Designing a minibinder against an EexN family lipoprotein

A tyrosine flanked by acidic residues on one target helix marks this binding site on an EexN family lipoprotein from Flavobacteriales. A 69-residue minibinder meets that helix and the nearby loops with two helices of its own. All structures and binding effects here are predicted by computer, and none is measured in a laboratory.

Target sequence: MKFKLFSIFALAIFATSSCSDPDAWDDEKKQVLIDKCDTEIYDCDCYVKTTVEAFPKAQDYNKTLENESANADAVEAYYQKLDGCMTE

Starting binder: SISKEEYKDLHRLTMTIVFDNIRNAARILRQALGPEGEEQAQQIVDAYYAILKSIADDIDAYLKELLHQ

Predicted structure:
């Protein structure tokens, strides 16, 4: 009887942990941005903030950068904003 | 060696060249192929971008080597 209650709670916790909003910038998606950031060239806090401001929906970031040549104007505008994050 | 300011200037120049060429290629191909050829135009633009991006990445790697000398 006690093992059945633990199984129910574990499933509920696991199920809520598995739900993600493809539009939201959660901590996992922000960590991916941090990992991409070249710390030698950029202030990585600026890099993340600038990315989230340029693409308020994380799904739009992924879609836009998946095909950079098809989205050249948006991609260039984004890279120009990132230039403002380069350190001295 | 180069300074970080020179690296930034050359990086920005490289990226400007890449995207100016992509926009020009897209404009020329779409004018030549019309609406019926949009998919073909995009495929050729994608091929141009792949070449330019590879060159830009190599340039950037070399500039970083010069930065660290």
């Amino acid at each position: 009887m006690k093992f059945k209650l633990f199984s129910i709670f574990a499933l509920a916790i696991f199920a809520t942990s598995s739900c993600s909003d493809p539009d939201a910038w959660d901590d996992e998606k922000k960590q991916v941005l941090i990992d991409k950031c070249d710390t030698e060239i950029y202030d990585c806090d600026c890099y993340v903030k600038t990315t989230v401001e340029a693409f308020p929906k994380a799904q739009d970031y992924n879609k836009t950068l998946e095909n950079e040549s098809a989205n050249a104007d948006a991609v260039e505008a984004y890279y120009q904003k990132l230039d403002g994050c380069m350190t001295e | 060696s180069i300074s970080k300011e020179e690296y930034k200037d050359l990086h920005r120049l490289t990226m400007t060249i890449v995207f100016d060429n992509i926009r020009n290629a897209a404009r020329i191909l779409r004018q030549a192929l019309g609406p019926e050829g949009e998919e073909q135009a995009q495929q050729i633009v994608d091929a141009y971008y792949a070449i330019l991006k590879s060159i830009a990445d190599d340039i950037d790697a070399y500039l970083k080597e010069l930065l660290h000398q």

Each design is compared with the parent sequence, the best one so far. Changes are always in the binder and carry forward only where stated.

1. Q: Binder S3, in a loop, has no lasting target contact, while H11, in helix 1, rests against target M86. Do S to T at position 3 and H to R at position 11 help, hurt or leave predicted binding alone? A: They help, and both enter the parent sequence. T3 stays clear of the target, and R11 hydrogen-bonds to target Y42. Arginine's longer reach may contribute, but this design cannot separate the two changes.

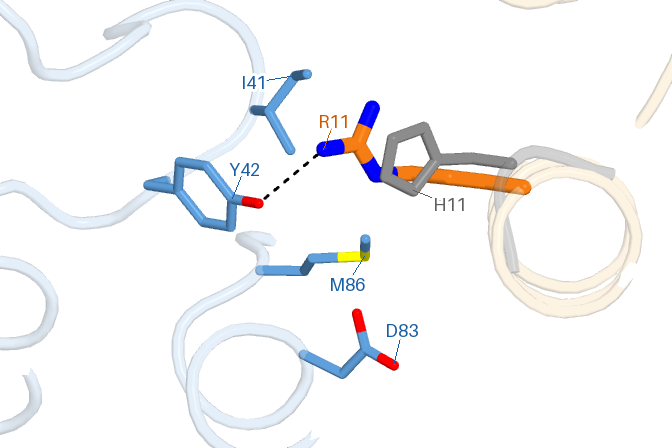
H to R at position 11 near target I41, Y42, D83 and M86, with the old side chain gray, the new one orange and target residues blue. Only one of the repeated predictions is pictured each time, with dashes for its possible hydrogen bonds; the discussion ignores those that don't recur across predictions.

2. Q: Binder R12, in helix 1, lies against target D83 and forms a salt bridge with it. With R to H at position 12, is predicted binding better, worse or the same? A: About the same, so the parent stays. H12 only grazes target Q80 and D83, which suggests that this salt bridge is dispensable.

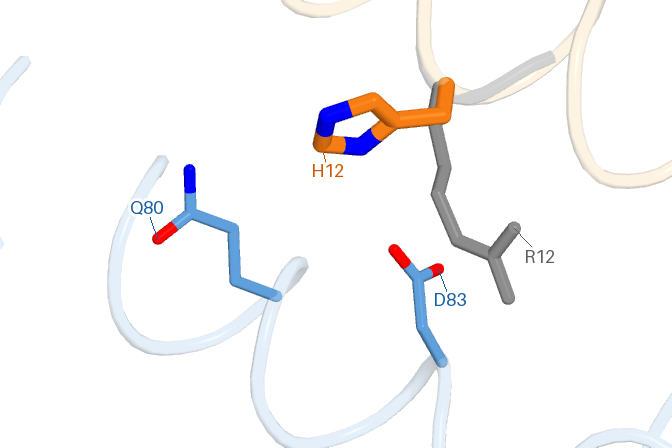
R to H at position 12, with target Q80 and D83.

3. Q: In binder helix 1, M15 touches target Y79, and F19 nestles among target A72, V75, E76 and Y79. Are M to Q at position 15 and F to Y at position 19 bad news for predicted binding? A: Yes, it suffers. Q15 makes only glancing contacts, while Y19 keeps the ring's neighbors and hydrogen-bonds to target E68. Either looser packing at 15 or a hydroxyl near a partly nonpolar patch could be responsible.

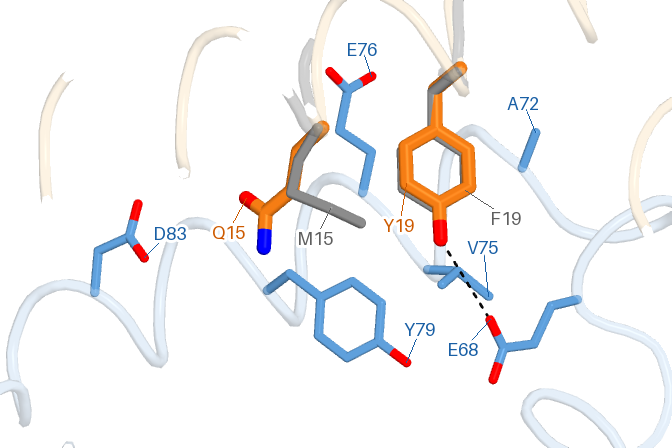
M to Q at position 15 and F to Y at position 19, with target E68, A72, V75, E76, Y79 and D83.

4. Q: Binder K4, in helix 1, hydrogen-bonds to the backbone and side chain of target T87. What is the call on K to Q at position 4: keep, cut or indifferent? A: Cut; predicted binding worsens. Q4 retains the backbone bond and touches target E88, but loses the side-chain bond. Lysine's positive charge probably suits this acidic end of the target better than a neutral amide.

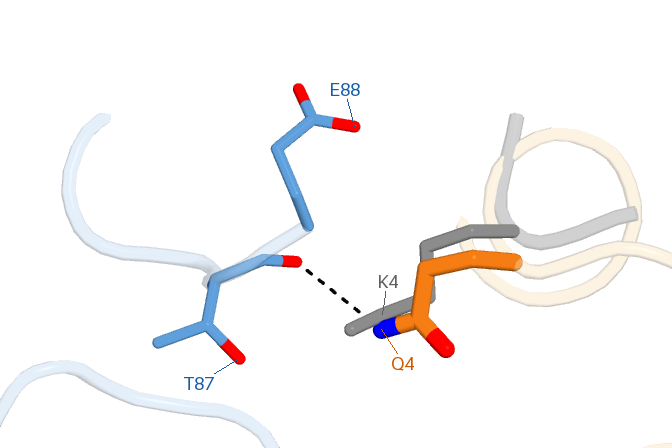
K to Q at position 4, with target T87 and E88.

5. Q: Binder F19 covers target A72, V75, E76 and Y79, and binder Q42, in helix 2, touches target A70. Are F to A at position 19 and Q to A at position 42 likely to make the binder stickier? A: No, it is predicted to be far less sticky. No reliable bound arrangement emerges. Removing the large ring is a plausible cause, though neither change is tested alone.

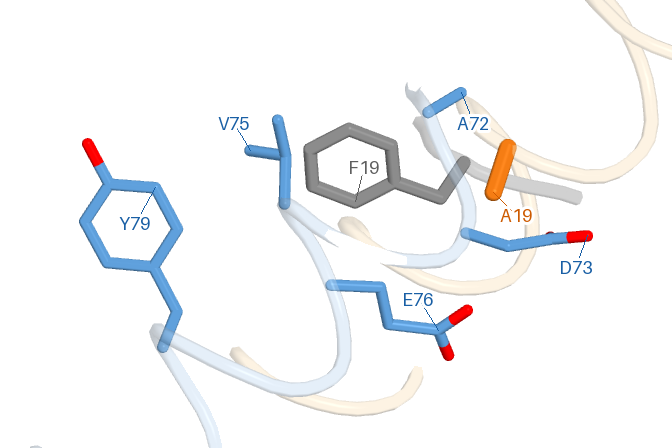
F to A at position 19, with target A72, D73, V75, E76 and Y79.

6. Q: Binder Y49, in helix 2, lies along target E68 and S69 and hydrogen-bonds to E68. How does Y to L at position 49 rank against the parent sequence in predicted binding? A: About level, and the parent stays. L49 touches the same residues without the hydrogen bond, and binder K53 gains a salt bridge to target E68. The tyrosine hydroxyl appears unnecessary.

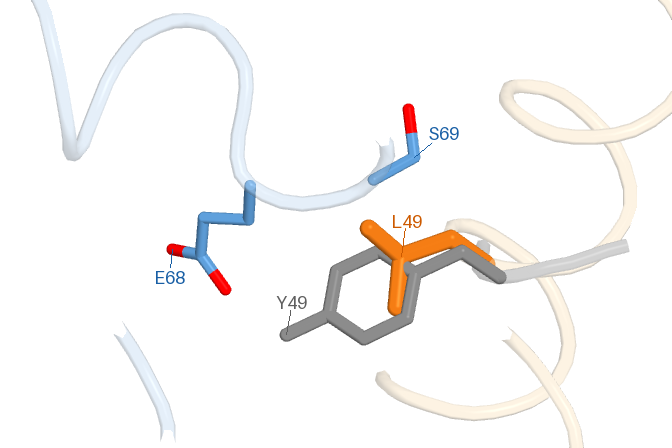
Y to L at position 49, with target E68 and S69.

7. Q: Binder K4 donates hydrogen bonds to target T87. Does K to L at position 4 help, hurt or leave predicted binding alone? A: It hurts. L4 rests against target E88, but its side chain cannot hydrogen-bond, and binder H68 also loses its bond to target E40. As with glutamine, touching E88 seems a poor substitute for lysine's charged tip.

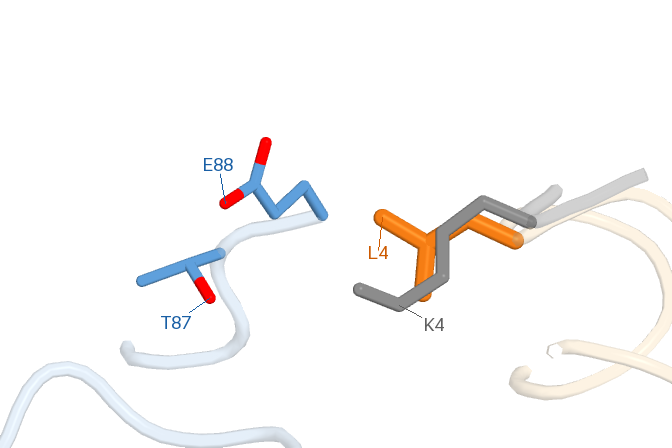
K to L at position 4, with target T87 and E88.

8. Q: Binder R11 hydrogen-bonds to target Y42. With R to P at position 11, is predicted binding better, worse or the same? A: Far worse, with no dependable placement on the target. Proline lacks the backbone NH that a helix needs, so it probably distorts helix 1, which carries much of the interface.

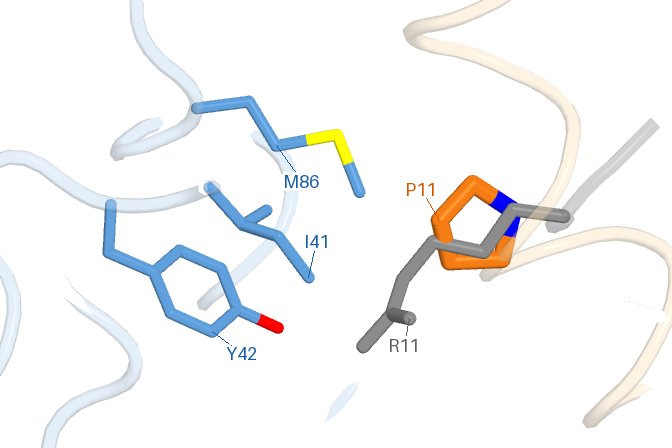
R to P at position 11, laid onto the earlier design's pose, with target I41, Y42 and M86.

9. Q: Binder M15 leans on target Y79. Is M to R at position 15 bad news for predicted binding? A: No, good news: it rises, and R15 joins the parent sequence. Arginine keeps the Y79 contact, hydrogen-bonds to that residue's backbone, touches target Q80 and forms a salt bridge with target D83. Its long stem apparently replaces methionine's packing while its charged tip engages the polar surroundings.

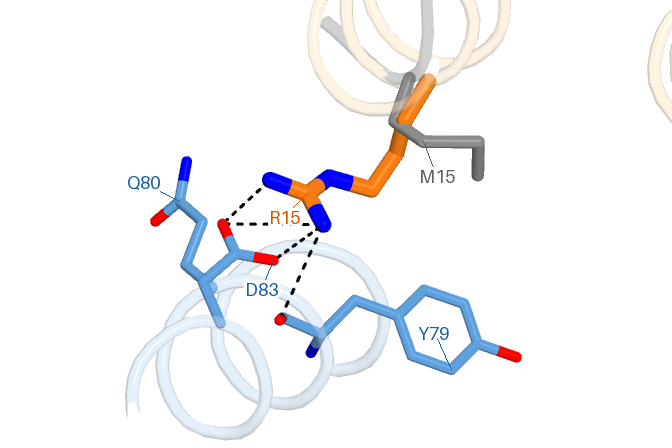
M to R at position 15, with target Y79, Q80 and D83.

10. Q: In binder helix 1, Y7 sits against target I41 and R12 against target D83. What is the call on Y to I at position 7 with R to L at position 12: keep, cut or indifferent? A: Cut; predicted binding worsens greatly. I7 loses its hold, L12 only skims target D83 and M86, and binder K4, K8 and R11 lose hydrogen bonds. The tolerance for histidine at 12 casts suspicion on losing Y7, but leucine beside an acid may also cost something.

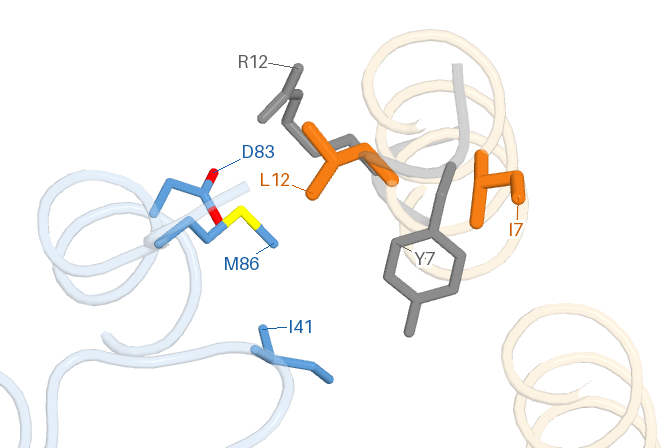
Y to I at position 7 and R to L at position 12, with target I41, D83 and M86.

11. Q: Binder Y49 touches target S69 and hydrogen-bonds to target E68. Is Y to G at position 49 likely to make the binder stickier? A: No, predicted binding is about unchanged, and the parent stays. G49 hardly reaches S69, and binder D46 shifts its hydrogen bond from target S69 to N67. Taken with the leucine result, this suggests that the side chain at 49 contributes little.

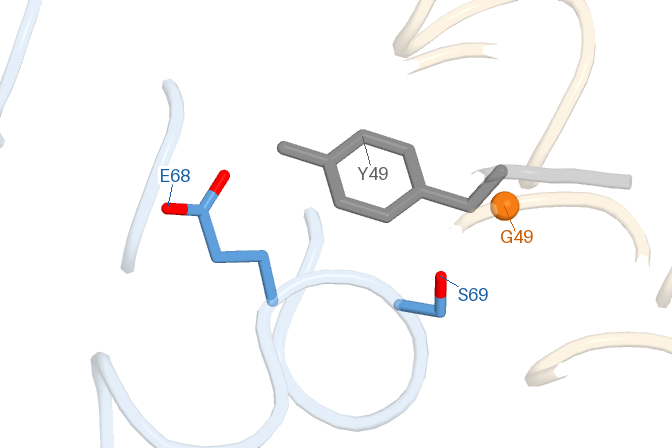
Y to G at position 49, with target E68 and S69.

12. Q: Binder L10, in helix 1, makes no persistent contact with the target. How does L to G at position 10 rank against the parent sequence in predicted binding? A: Above it, so G10 is carried forward. Glycine makes no lasting contact either, and it usually destabilizes helices. The contacts do not explain this gain.

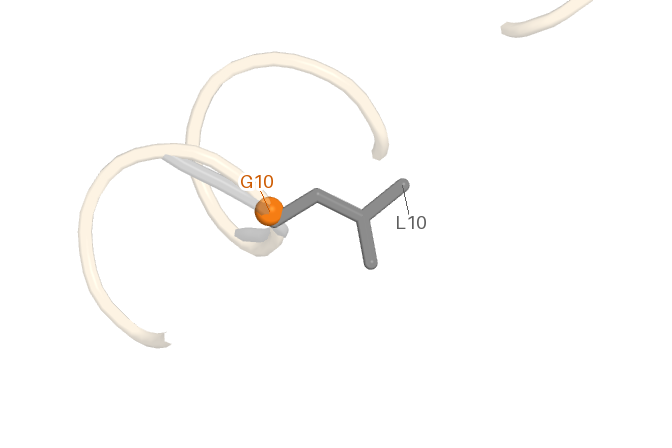
L to G at position 10, with no target residue close enough to be drawn.

13. Q: Binder K4 bonds to target T87, and binder F19 spans target A72, V75, E76 and Y79. Do K to L at position 4 and F to N at position 19 help, hurt or leave predicted binding alone? A: They hurt badly. L4 merely brushes target T87 and E88. N19 touches A72 and hydrogen-bonds to E76, but lets go of V75 and Y79. Leucine alone cost less in an earlier parent, so losing the ring probably adds to the damage.

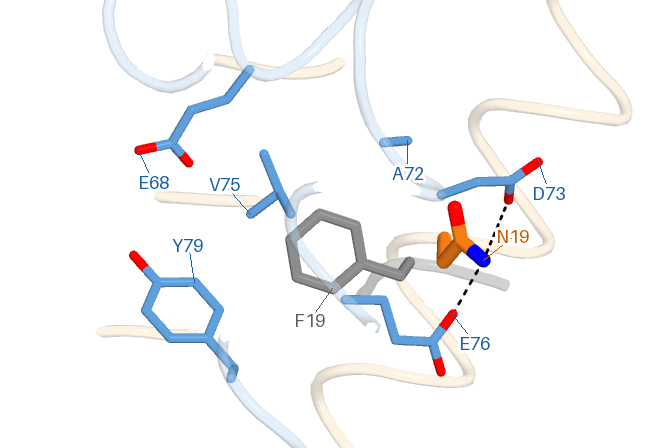
F to N at position 19, with target E68, A72, D73, V75, E76 and Y79.

14. Q: In binder helix 2, Q42 touches target A70, while K64 forms a salt bridge with target D38 and rests against E40 and I41. With Q to I at position 42 and K to E at position 64, is predicted binding better, worse or the same? A: Worse. I42 has no stable contact, and E64 puts negative charge near target E40. Trading attraction for repulsion is a likely cause, though I42 may share the blame.

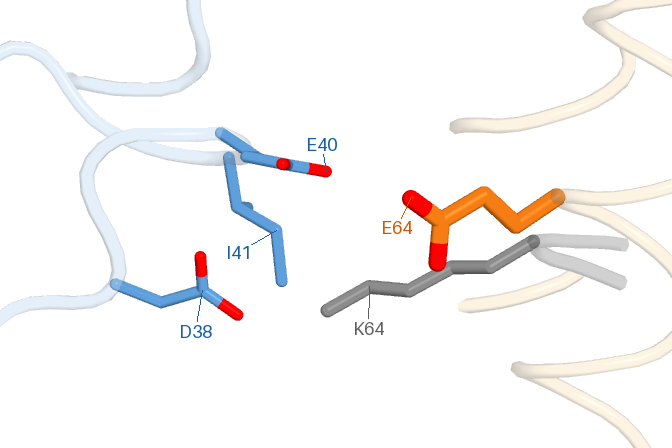
K to E at position 64, with target D38, E40 and I41.

15. Q: Binder R15 engages target Y79, Q80 and D83. Is R to Y at position 15 bad news for predicted binding? A: Yes, it suffers. Y15 finds no lasting partner on the target. A rigid, uncharged ring seems unable to reproduce arginine's flexible reach and salt bridge.

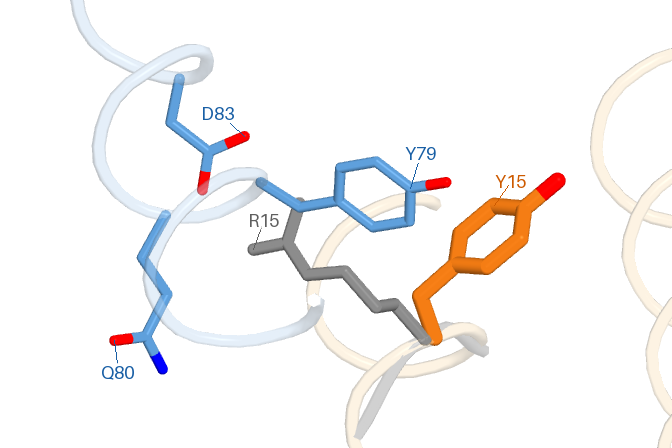
R to Y at position 15, with target Y79, Q80 and D83.

16. Q: Binder R11 bonds to target Y42 and touches M86, while binder Q42 touches target A70. What is the call on R to E at position 11 with Q to H at position 42: keep, cut or indifferent? A: Indifferent; predicted binding is roughly flat, and the parent stays. E11 disengages, and H42 hydrogen-bonds to target N67. Both positions may be tolerant, or the effects may cancel.

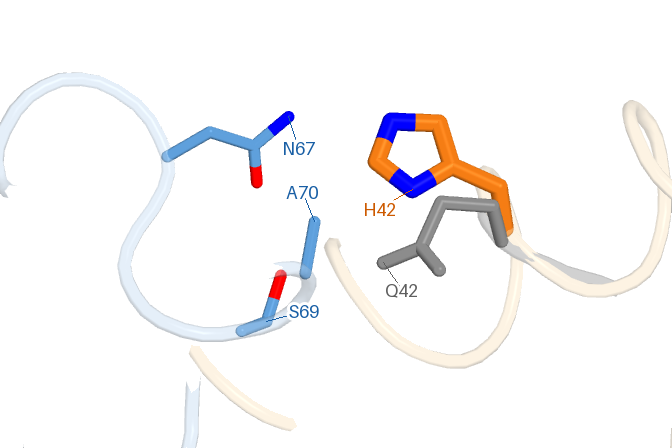
Q to H at position 42, with target N67, S69 and A70.

17. Q: Binder R11 reaches target Y42 and M86. Is R to H at position 11, which restores the starting residue, likely to make the binder stickier? A: No, predicted binding is about unchanged, so R11 remains. H11 keeps the M86 contact without the Y42 bond. That bond seems to matter little in this parent, leaving the source of the first design's gain uncertain.

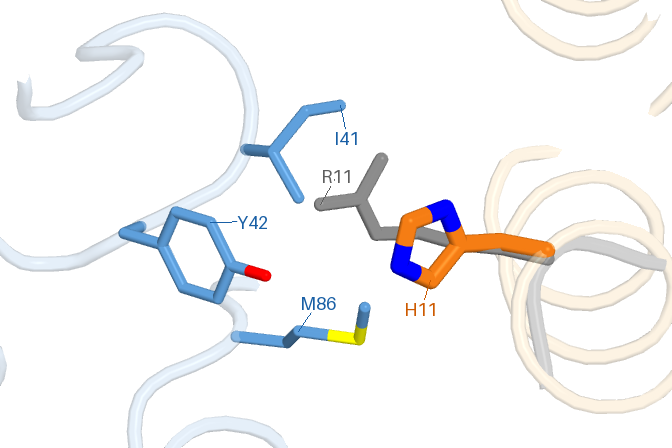
R to H at position 11, with target I41, Y42 and M86.

18. Q: Binder F19 sits among target A72, V75, E76 and Y79, and binder H68, in helix 2, hydrogen-bonds to target E40. How does F to H at position 19 with H to T at position 68 rank against the parent sequence in predicted binding? A: Far below it. H19 hydrogen-bonds to target D73 but loses V75 and Y79, and T68 makes no lasting contact. A smaller, polar ring probably covers the patch poorly, although the lost E40 bond may also count.

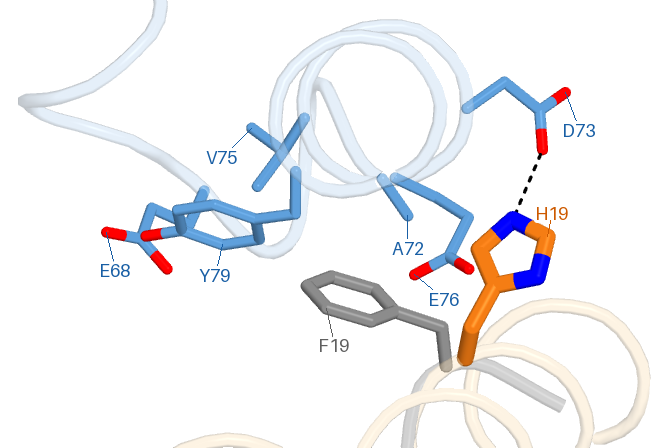
F to H at position 19, with target E68, A72, D73, V75, E76 and Y79.

The best overall is design 12, which carries T3, G10, R11 and R15. It is predicted to bind far better than the starting binder, and its modelled interface is confident.

Final binder: SITKEEYKDGRRLTRTIVFDNIRNAARILRQALGPEGEEQAQQIVDAYYAILKSIADDIDAYLKELLHQ

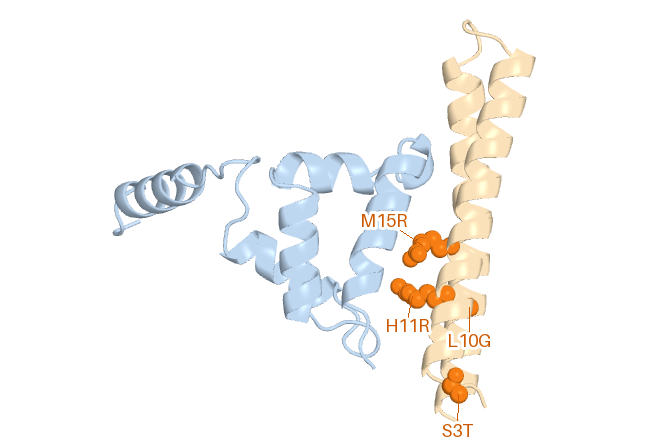
The whole final complex, with the target pale blue, the binder pale orange and side chains that differ from the start as orange spheres.

The predictions favor a binder that combines nonpolar packing with positive charges facing this acidic target. The clearest preferences are arginine at binder position 15, reaching target Y79, Q80 and D83, and lysine at position 4, bonding to target T87. Phenylalanine at 19 appears to anchor the patch around target V75 and Y79: every design replacing it fares worse, though each carries a second change. Paired changes also support, less firmly, tyrosine at 7 against target I41 and lysine at 64 beside target D38. Binder K8 and R23 contact target T87 and the D73/E76 pair respectively, but are untested.

Binder positions 11, 12 and 49 tolerate some substitutions, and glycine at 10 is favored for reasons the contacts do not reveal. The predictions argue against proline within helix 1, uncharged replacements at 4, tyrosine at 15 and, more tentatively, small or polar residues at 19 and an acid at 64.